The starting design was an 81-residue minibinder directed at a ribbon-helix-helix domain-containing protein from Azospirillum agricola. Every structure and binding effect described here was computed, not measured.

Target sequence: MIHLENSAARNAPSSPASPAPADAADLISWPLVVARTIPLDGRHVRLRLETAVWDGLEAIAAEEGRGVRDLCGELDAARPANTPLTSAIRNHVLAHFRNAAQR

Starting binder sequence: EEEEEEEEEEGSIEEAIIRLKRQIIRDSAQVKQTIKDYLESIKNPSPAFRTYAKAVLQIVLNFIRKILKLIILIIQFILNQ

A model of the two together, with the target as the first chain:
Amino acid sequence: MIHLENSAARNAPSSPASPAPADAADLISWPLVVARTIPLDGRHVRLRLETAVWDGLEAIAAEEGRGVRDLCGELDAARPANTPLTSAIRNHVLAHFRNAAQR
Amino acid sequence: EEEEEEEEEEGSIEEAIIRLKRQIIRDSAQVKQTIKDYLESIKNPSPAFRTYAKAVLQIVLNFIRKILKLIILIIQFILNQ
């Protein structure tokens, strides 16, 4: 059954079920980079990140029972002053799944 | 409001070259560390390794894509002279 409340934002994909081609293509994903507009603290930020980074960020947010916007806001507030938000997001996703891969 | 790396920003070819060059320089440190961490992780693959490997691959491919785009922009600039 479809509830449609999963993600009301047009910015996010309506579902992760949008199929990519074969497994090899999944590793390279088309498109490689996706731009999304994320509302943060009353402003809008347009972020260009790799598809797998967006997918990883969504997975982390889902594991924590929160929205991607909230997770991005937390990372924005915590990032070092000289670190772009995109770099902070990549680092977070890489660290999360690197740690998960070592468990 | 813009904090992300942009490649579609308006401007001359010269401005696009300068902006992309700066992005590549900044990204180089993150890519180097990403590759180093990945090579250490390959020793003990696990069920979650696939997700990690996909992110690493795409980050490296996006870096290579930026380098190729820079080369193309430089060629276009030369041909437009």

Two binder helices lay against the target. On helix 1, Q30 hydrogen-bonded to target N91 and the backbone of target S87, T34 rested on target L94, and D37 formed a salt bridge with target R98.

Helix 2 supplied most of the contact. Binder A48, F49, T51 and Y52 covered the target's last helix, K54 and L57 met target L27, and I59 sat among target E50, V53, R90 and L94. Binder Q58 hydrogen-bonded to the backbone of target T51 and A52, and binder N62 to target E50.

Each trial mutated the incumbent, the best design up to that point, and was compared with it. Residues belong to the binder unless marked as the target's.

## Trial 1: R50L/L61F

With R50L/L61F introduced, binding was predicted to stay about the same. Position 50 made no lasting target contact as arginine or leucine. L61 had rested against target I28 and L32, whereas F61 only grazed the latter, which also lost contact with N62. The larger ring thus bought no extra packing, and neither mutation was kept.

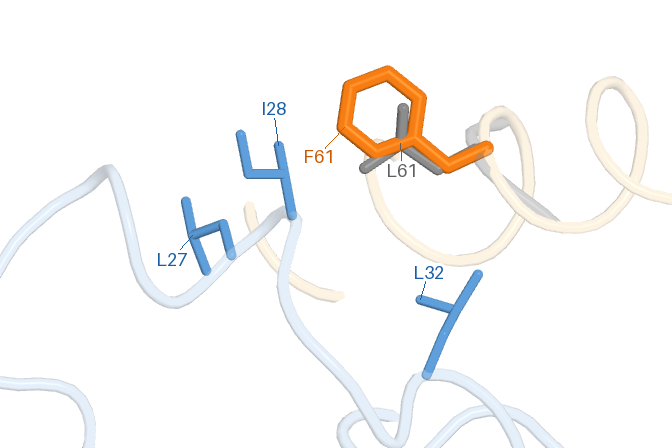
L61F beside target L27, I28 and L32, with the old side chain gray, the new one orange and target residues blue. Each close-up shows one of several predicted models, with close polar atoms joined by dashes; the text goes by what most predictions agree on, which may be fewer bonds.

## Trial 2: E40S

As a variant of the incumbent, E40S was a stronger predicted binder. On helix 1, E40 had only brushed target R98, while serine hydrogen-bonded to it. A short, well-placed hydroxyl may have served better than a flexible carboxylate that scarcely engaged. Elsewhere, E2 gained contact with target V45 and S46 let go of target A101. E40S was carried forward.

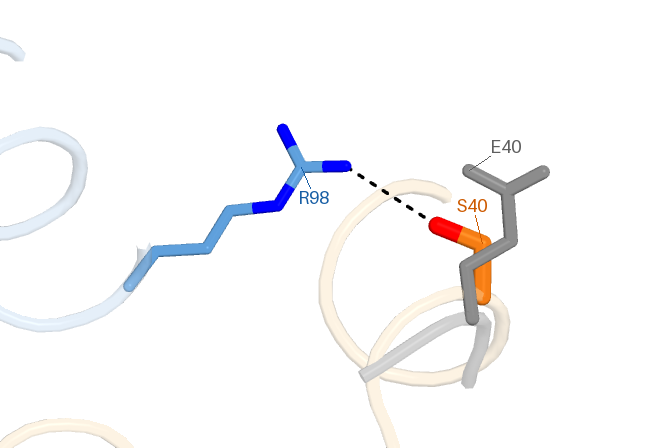
E40S beside target R98.

## Trial 3: L61R

The model indicated that L61R weakened the interface. Leucine had lain against target L32; arginine met target P31 instead, and the binder shifted, with Q58 gaining a hydrogen bond to target T51. Since phenylalanine had been tolerated here, the likely difficulty was placing a charge beside a nonpolar patch. L61 stayed.

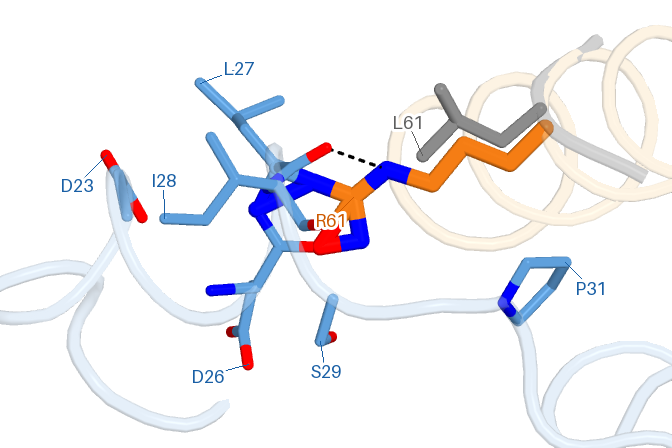
L61R near target D23, D26, L27, I28, S29 and P31, with the old binder laid onto the new pose.

## Trial 4: V56A

V56A was computed to enhance affinity. Both valine and alanine at this helix 2 position only skimmed target L94, but neighbouring A55 now settled against target A52, and E6 against target R48. Alanine favors a helix more than valine does, and its smaller size may have let the helix seat more closely. The incumbent became E40S/V56A.

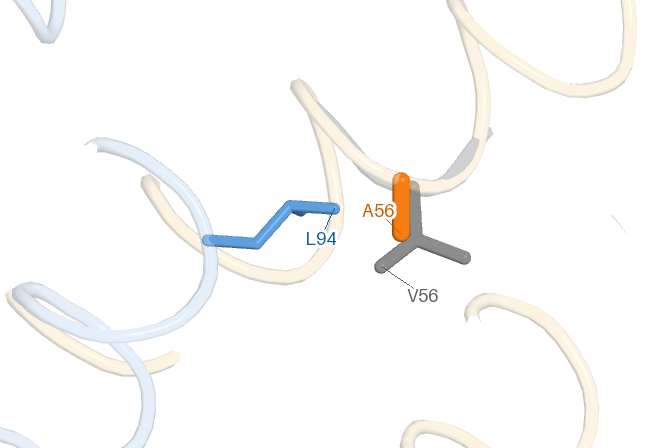
V56A beside target L94.

## Trial 5: D37K/K54L

When D37K/K54L was introduced, predicted binding weakened greatly. D37 had made a salt bridge with target R98, and K54 had leaned on target A52. The variant could not be placed reliably, so its contacts were unknown. Repulsion between the new lysine and target R98 was plausible, but the pair did not separate this from the effect of K54L. Both were discarded.

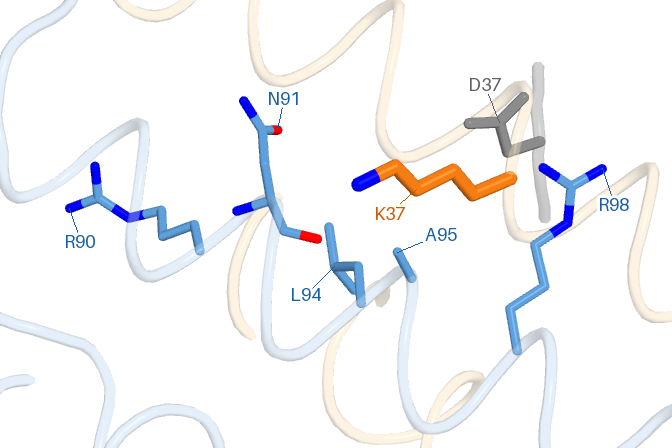
D37K near target R90, N91, L94, A95 and R98, with the variant laid onto the earlier design's pose.

## Trial 6: E8H

Relative to the incumbent, E8H was modelled as a roughly equal binder. In the acidic N-terminal tail, E8 had formed a salt bridge with target R48. Histidine found no stable partner, and E6 also came away from that arginine. Exposed ion pairs on flexible segments often contribute little, which could explain the indifference. The mutation was not retained.

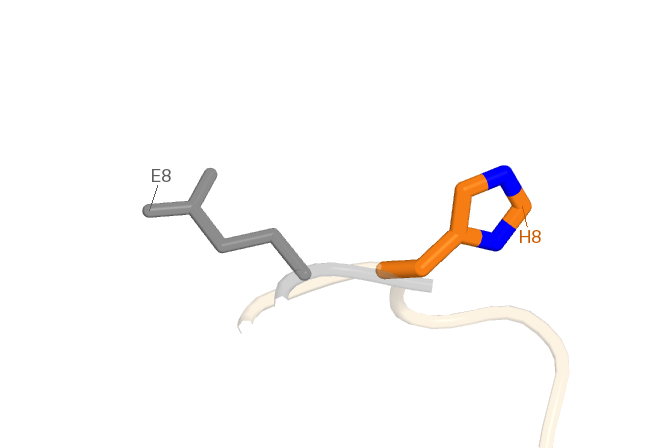
E8H, with the old binder laid onto the new pose and no target residue near enough to draw.

## Trial 7: Q30N/A55S

According to the model, Q30N/A55S weakened the interface. Asparagine, one methylene shorter than glutamine, kept the hydrogen bond to target N91 but lost the contacts with target S87 and R90. A55 had fitted against target A52, whereas serine sat loosely near target A52, V53, V93 and L94, a nonpolar setting for a hydroxyl.

S40 also lost its bond to target R98, although R26 reached target P84 and R65 reached target W30. Either mutation could have caused the decline, and neither was kept.

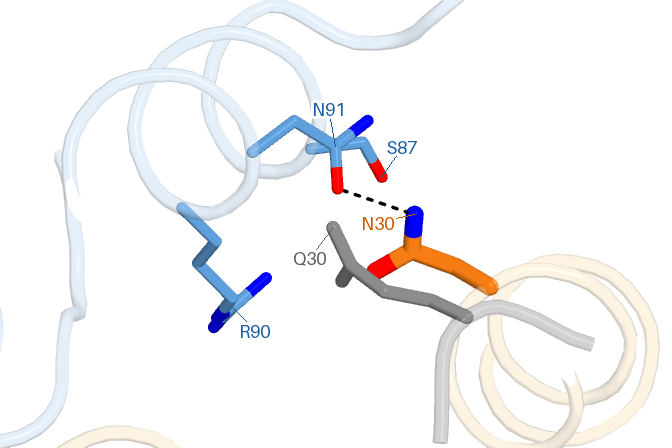
Q30N beside target S87, R90 and N91.

## Trial 8: K54V

K54V was predicted to lower affinity sharply. Valine touched target A52 as lysine had, and Q58 gained a hydrogen bond to target T51, so the contacts did not explain the loss. Valine lacks lysine's reach and charge, and its branching at the beta carbon suits helices poorly; any of these might have mattered on helix 2. K54 remained.

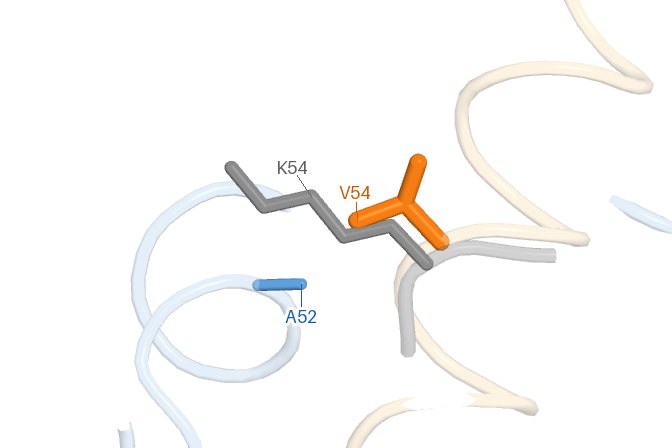
K54V beside target A52.

## Trial 9: E5D

With E5D in the tail, binding was expected to remain much the same. Glutamate had touched and hydrogen-bonded to target T86, while the shorter aspartate formed a salt bridge with target R90. E4 met target L47, R26 met target P84 and K54 bonded to the backbone of target D26, but E6 left target R48. The binder apparently traded contacts of similar worth, and the incumbent stood.

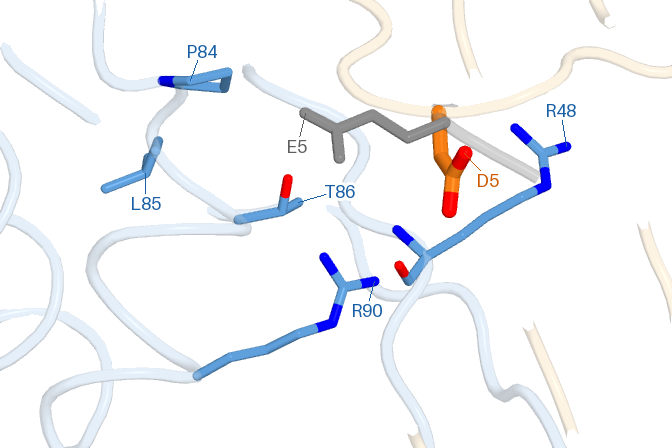
E5D near target R48, P84, L85, T86 and R90.

## Trial 10: E3Q/Q58L

As a variant of the incumbent, E3Q/Q58L was a far weaker predicted binder. Leucine still lay against target E50 and A52, but its side chain could not reproduce glutamine's hydrogen bonds to the target backbone. The binder shifted, positions 58 and 61 lost target L32, and A55 lost target A52.

E3Q removed only a glancing contact with target V45, making Q58L the likelier cause, although it was not tested alone. The pair was rejected.

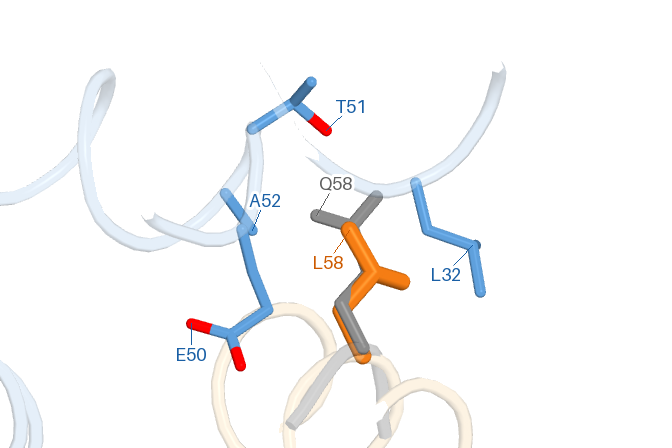
Q58L beside target L32, E50, T51 and A52.

## Trial 11: N62G

In the model, N62G severely weakened the interface. Asparagine had nestled against target L32, V33 and E50 and hydrogen-bonded to the last. Glycine kept only a faint contact with target L32, from which L61 also withdrew. Removing the side chain probably cost both packing and a polar anchor, and glycine's flexibility may also have loosened helix 2. N62 was retained.

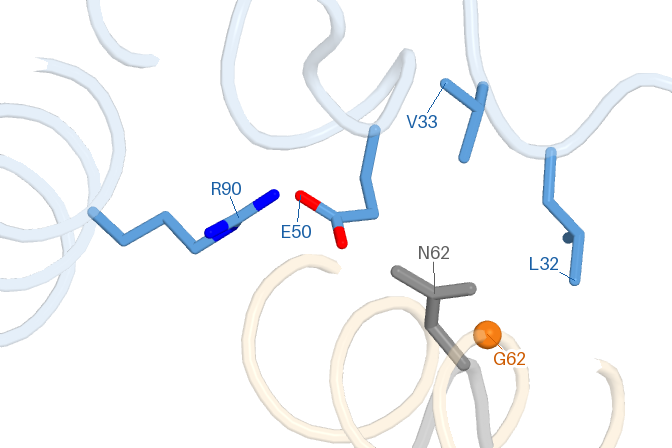
N62G near target L32, V33, E50 and R90.

## Trial 12: E7F/R26Q

E7F/R26Q was computed to enhance affinity greatly. Tail position 7 had no persistent target contact before or after, and on helix 1, Q26 gave up arginine's slight touch on target P84. Elsewhere, the D37 backbone gained a hydrogen bond to target R98 as S41 lost one, and K54 settled against target D26 and bonded to its backbone.

The mutated residues' own contacts did not explain the gain, which may have been indirect, and neither mutation could be credited alone. Both joined E40S/V56A in the incumbent.

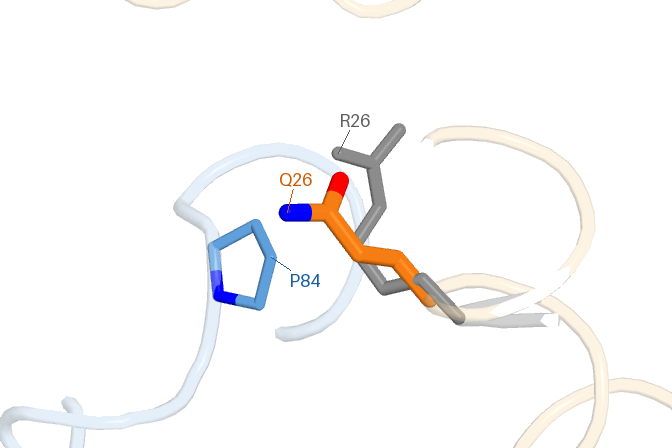
R26Q beside target P84.

## Trial 13: F49Y

Introducing F49Y left predicted binding about the same. Either ring, early in helix 2, rested on target A101, suggesting room for the hydroxyl but little use for it. New polar contacts linked E6 to target R90, N44 to the backbone of target A101 and Y52 to target R98, while D37 lost its packing against target R98. F49 stayed.

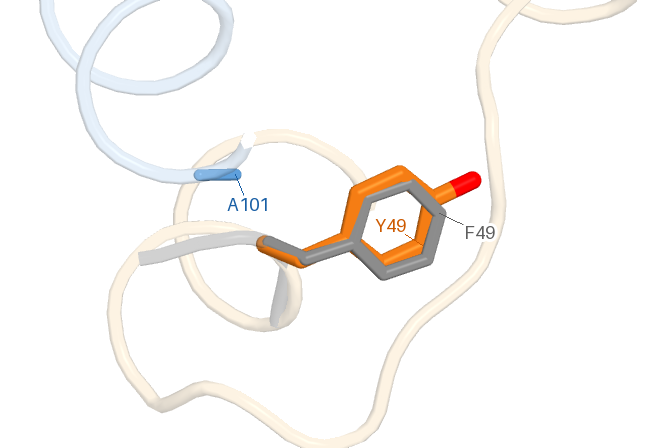
F49Y beside target A101.

## Trial 14: T51I

Compared with the incumbent, T51I was modelled as a much weaker binder. Both side chains lay against target F97, and a hydrogen bond to target R98 passed from the D37 backbone to S41. These modest changes did not readily explain so large a loss. Isoleucine's extra bulk may have disturbed the seating of helix 2, despite its hydrophobic partner. T51 was kept.

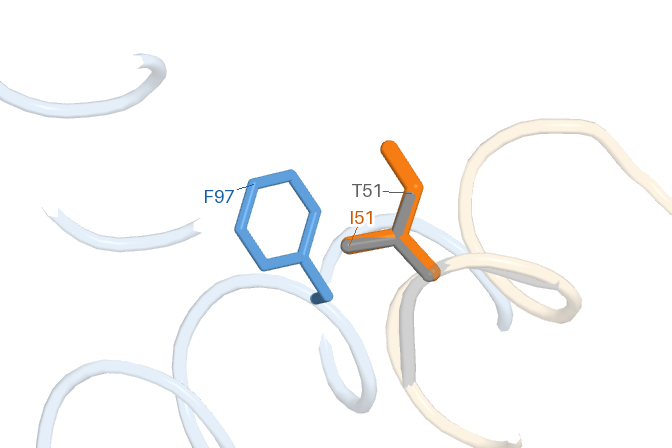
T51I beside target F97.

## Trial 15: A55V

The model indicated that A55V weakened the interface. Alanine had fitted against target A52, and valine also reached target V93 and L94. E3 and E6 gained salt bridges to target R43 and R90, respectively, but the D37 backbone lost its bond to target R98. More contact need not mean a better fit: the branched side chain may have wedged helix 2 outward. A55 remained.

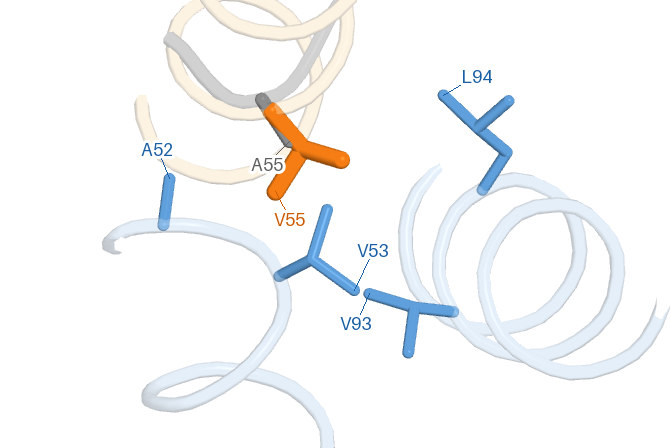
A55V among target A52, V53, V93 and L94, with the old binder laid onto the new pose.

## Trial 16: P45E

P45E was predicted to lower affinity steeply. Neither residue, in the loop before helix 2, held a target contact. Yet the binder moved, Q30 lost its packing and hydrogen bond with target S87, and E6 left target R48. Proline restricts the backbone, so it may have kept the two helices aligned for binding. The mutation was dropped.

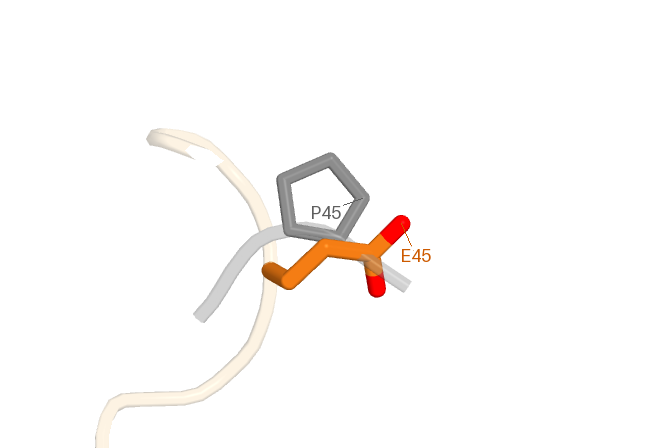
P45E, with no target residue close enough to be shown.

## Trial 17: S41T

With S41T introduced, binding was expected to change little. Just beyond helix 1, serine had only grazed target R98, whereas threonine hydrogen-bonded to it, and D27 gained a salt bridge with target R90. Target R98 already had partners in D37 and S40, so another may have added little. The incumbent was unchanged.

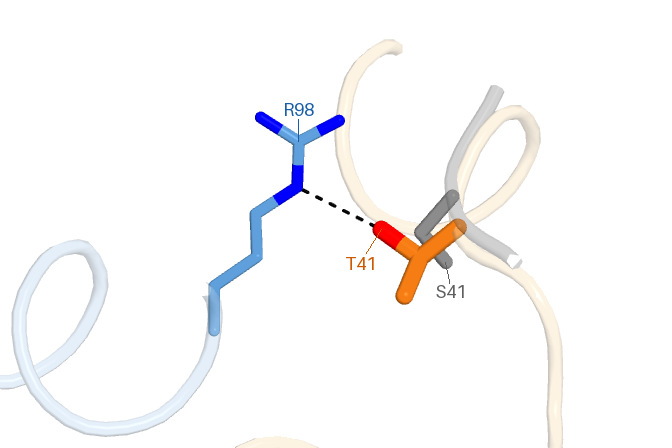
S41T beside target R98.

## The final design and what the target wants

The best design was E7F/R26Q/E40S/V56A, from trial 12. It was predicted to bind far better than the starting design, and its interface was modelled with confidence.

Final binder sequence: EEEEEEFEEEGSIEEAIIRLKRQIIQDSAQVKQTIKDYLSSIKNPSPAFRTYAKAALQIVLNFIRKILKLIILIIQFILNQ

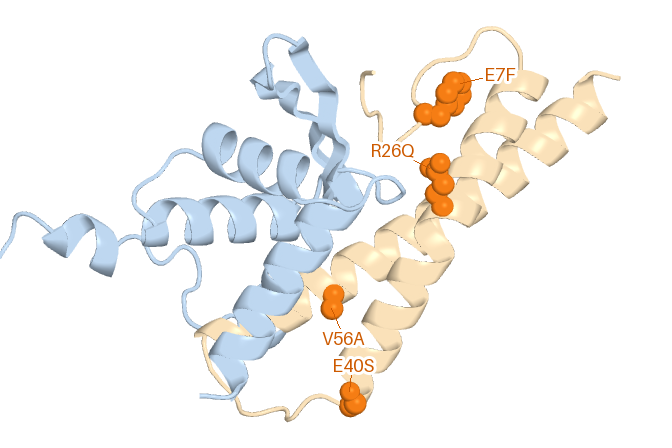
The final complex, with the target pale blue, the binder pale orange and side chains that differ from the start as orange spheres.

The predictions favored a helix 2 that combined polar anchors with nonpolar packing. The anchors were amides: Q58 bonding to the backbone of target T51 and A52, and N62 to target E50. Around them, the preference was for lysine at 54 near target D26, a hydrophobic residue at 61, threonine at 51 and alanine at 55 and 56, while 49 accepted phenylalanine or tyrosine. T34, A48, Y52, L57 and I59 supplied further packing but were never varied.

On helix 1, the favored design kept Q30 against target S87, R90 and N91, and met target R98 with D37 and a small hydroxyl at 40. The evidence for Q30, D37 and Q58 came from paired mutations, as did the benefit of F7 and Q26.

The predictions argued against a positive charge at 61, glycine at 62, valine at 54 and added bulk at 51 or 55, and more tentatively against lysine at 37 or leucine at 58. Rearranging the tail's salt bridges made little predicted difference, whereas keeping proline at 45 was strongly favored, even though it had no lasting contact with the target.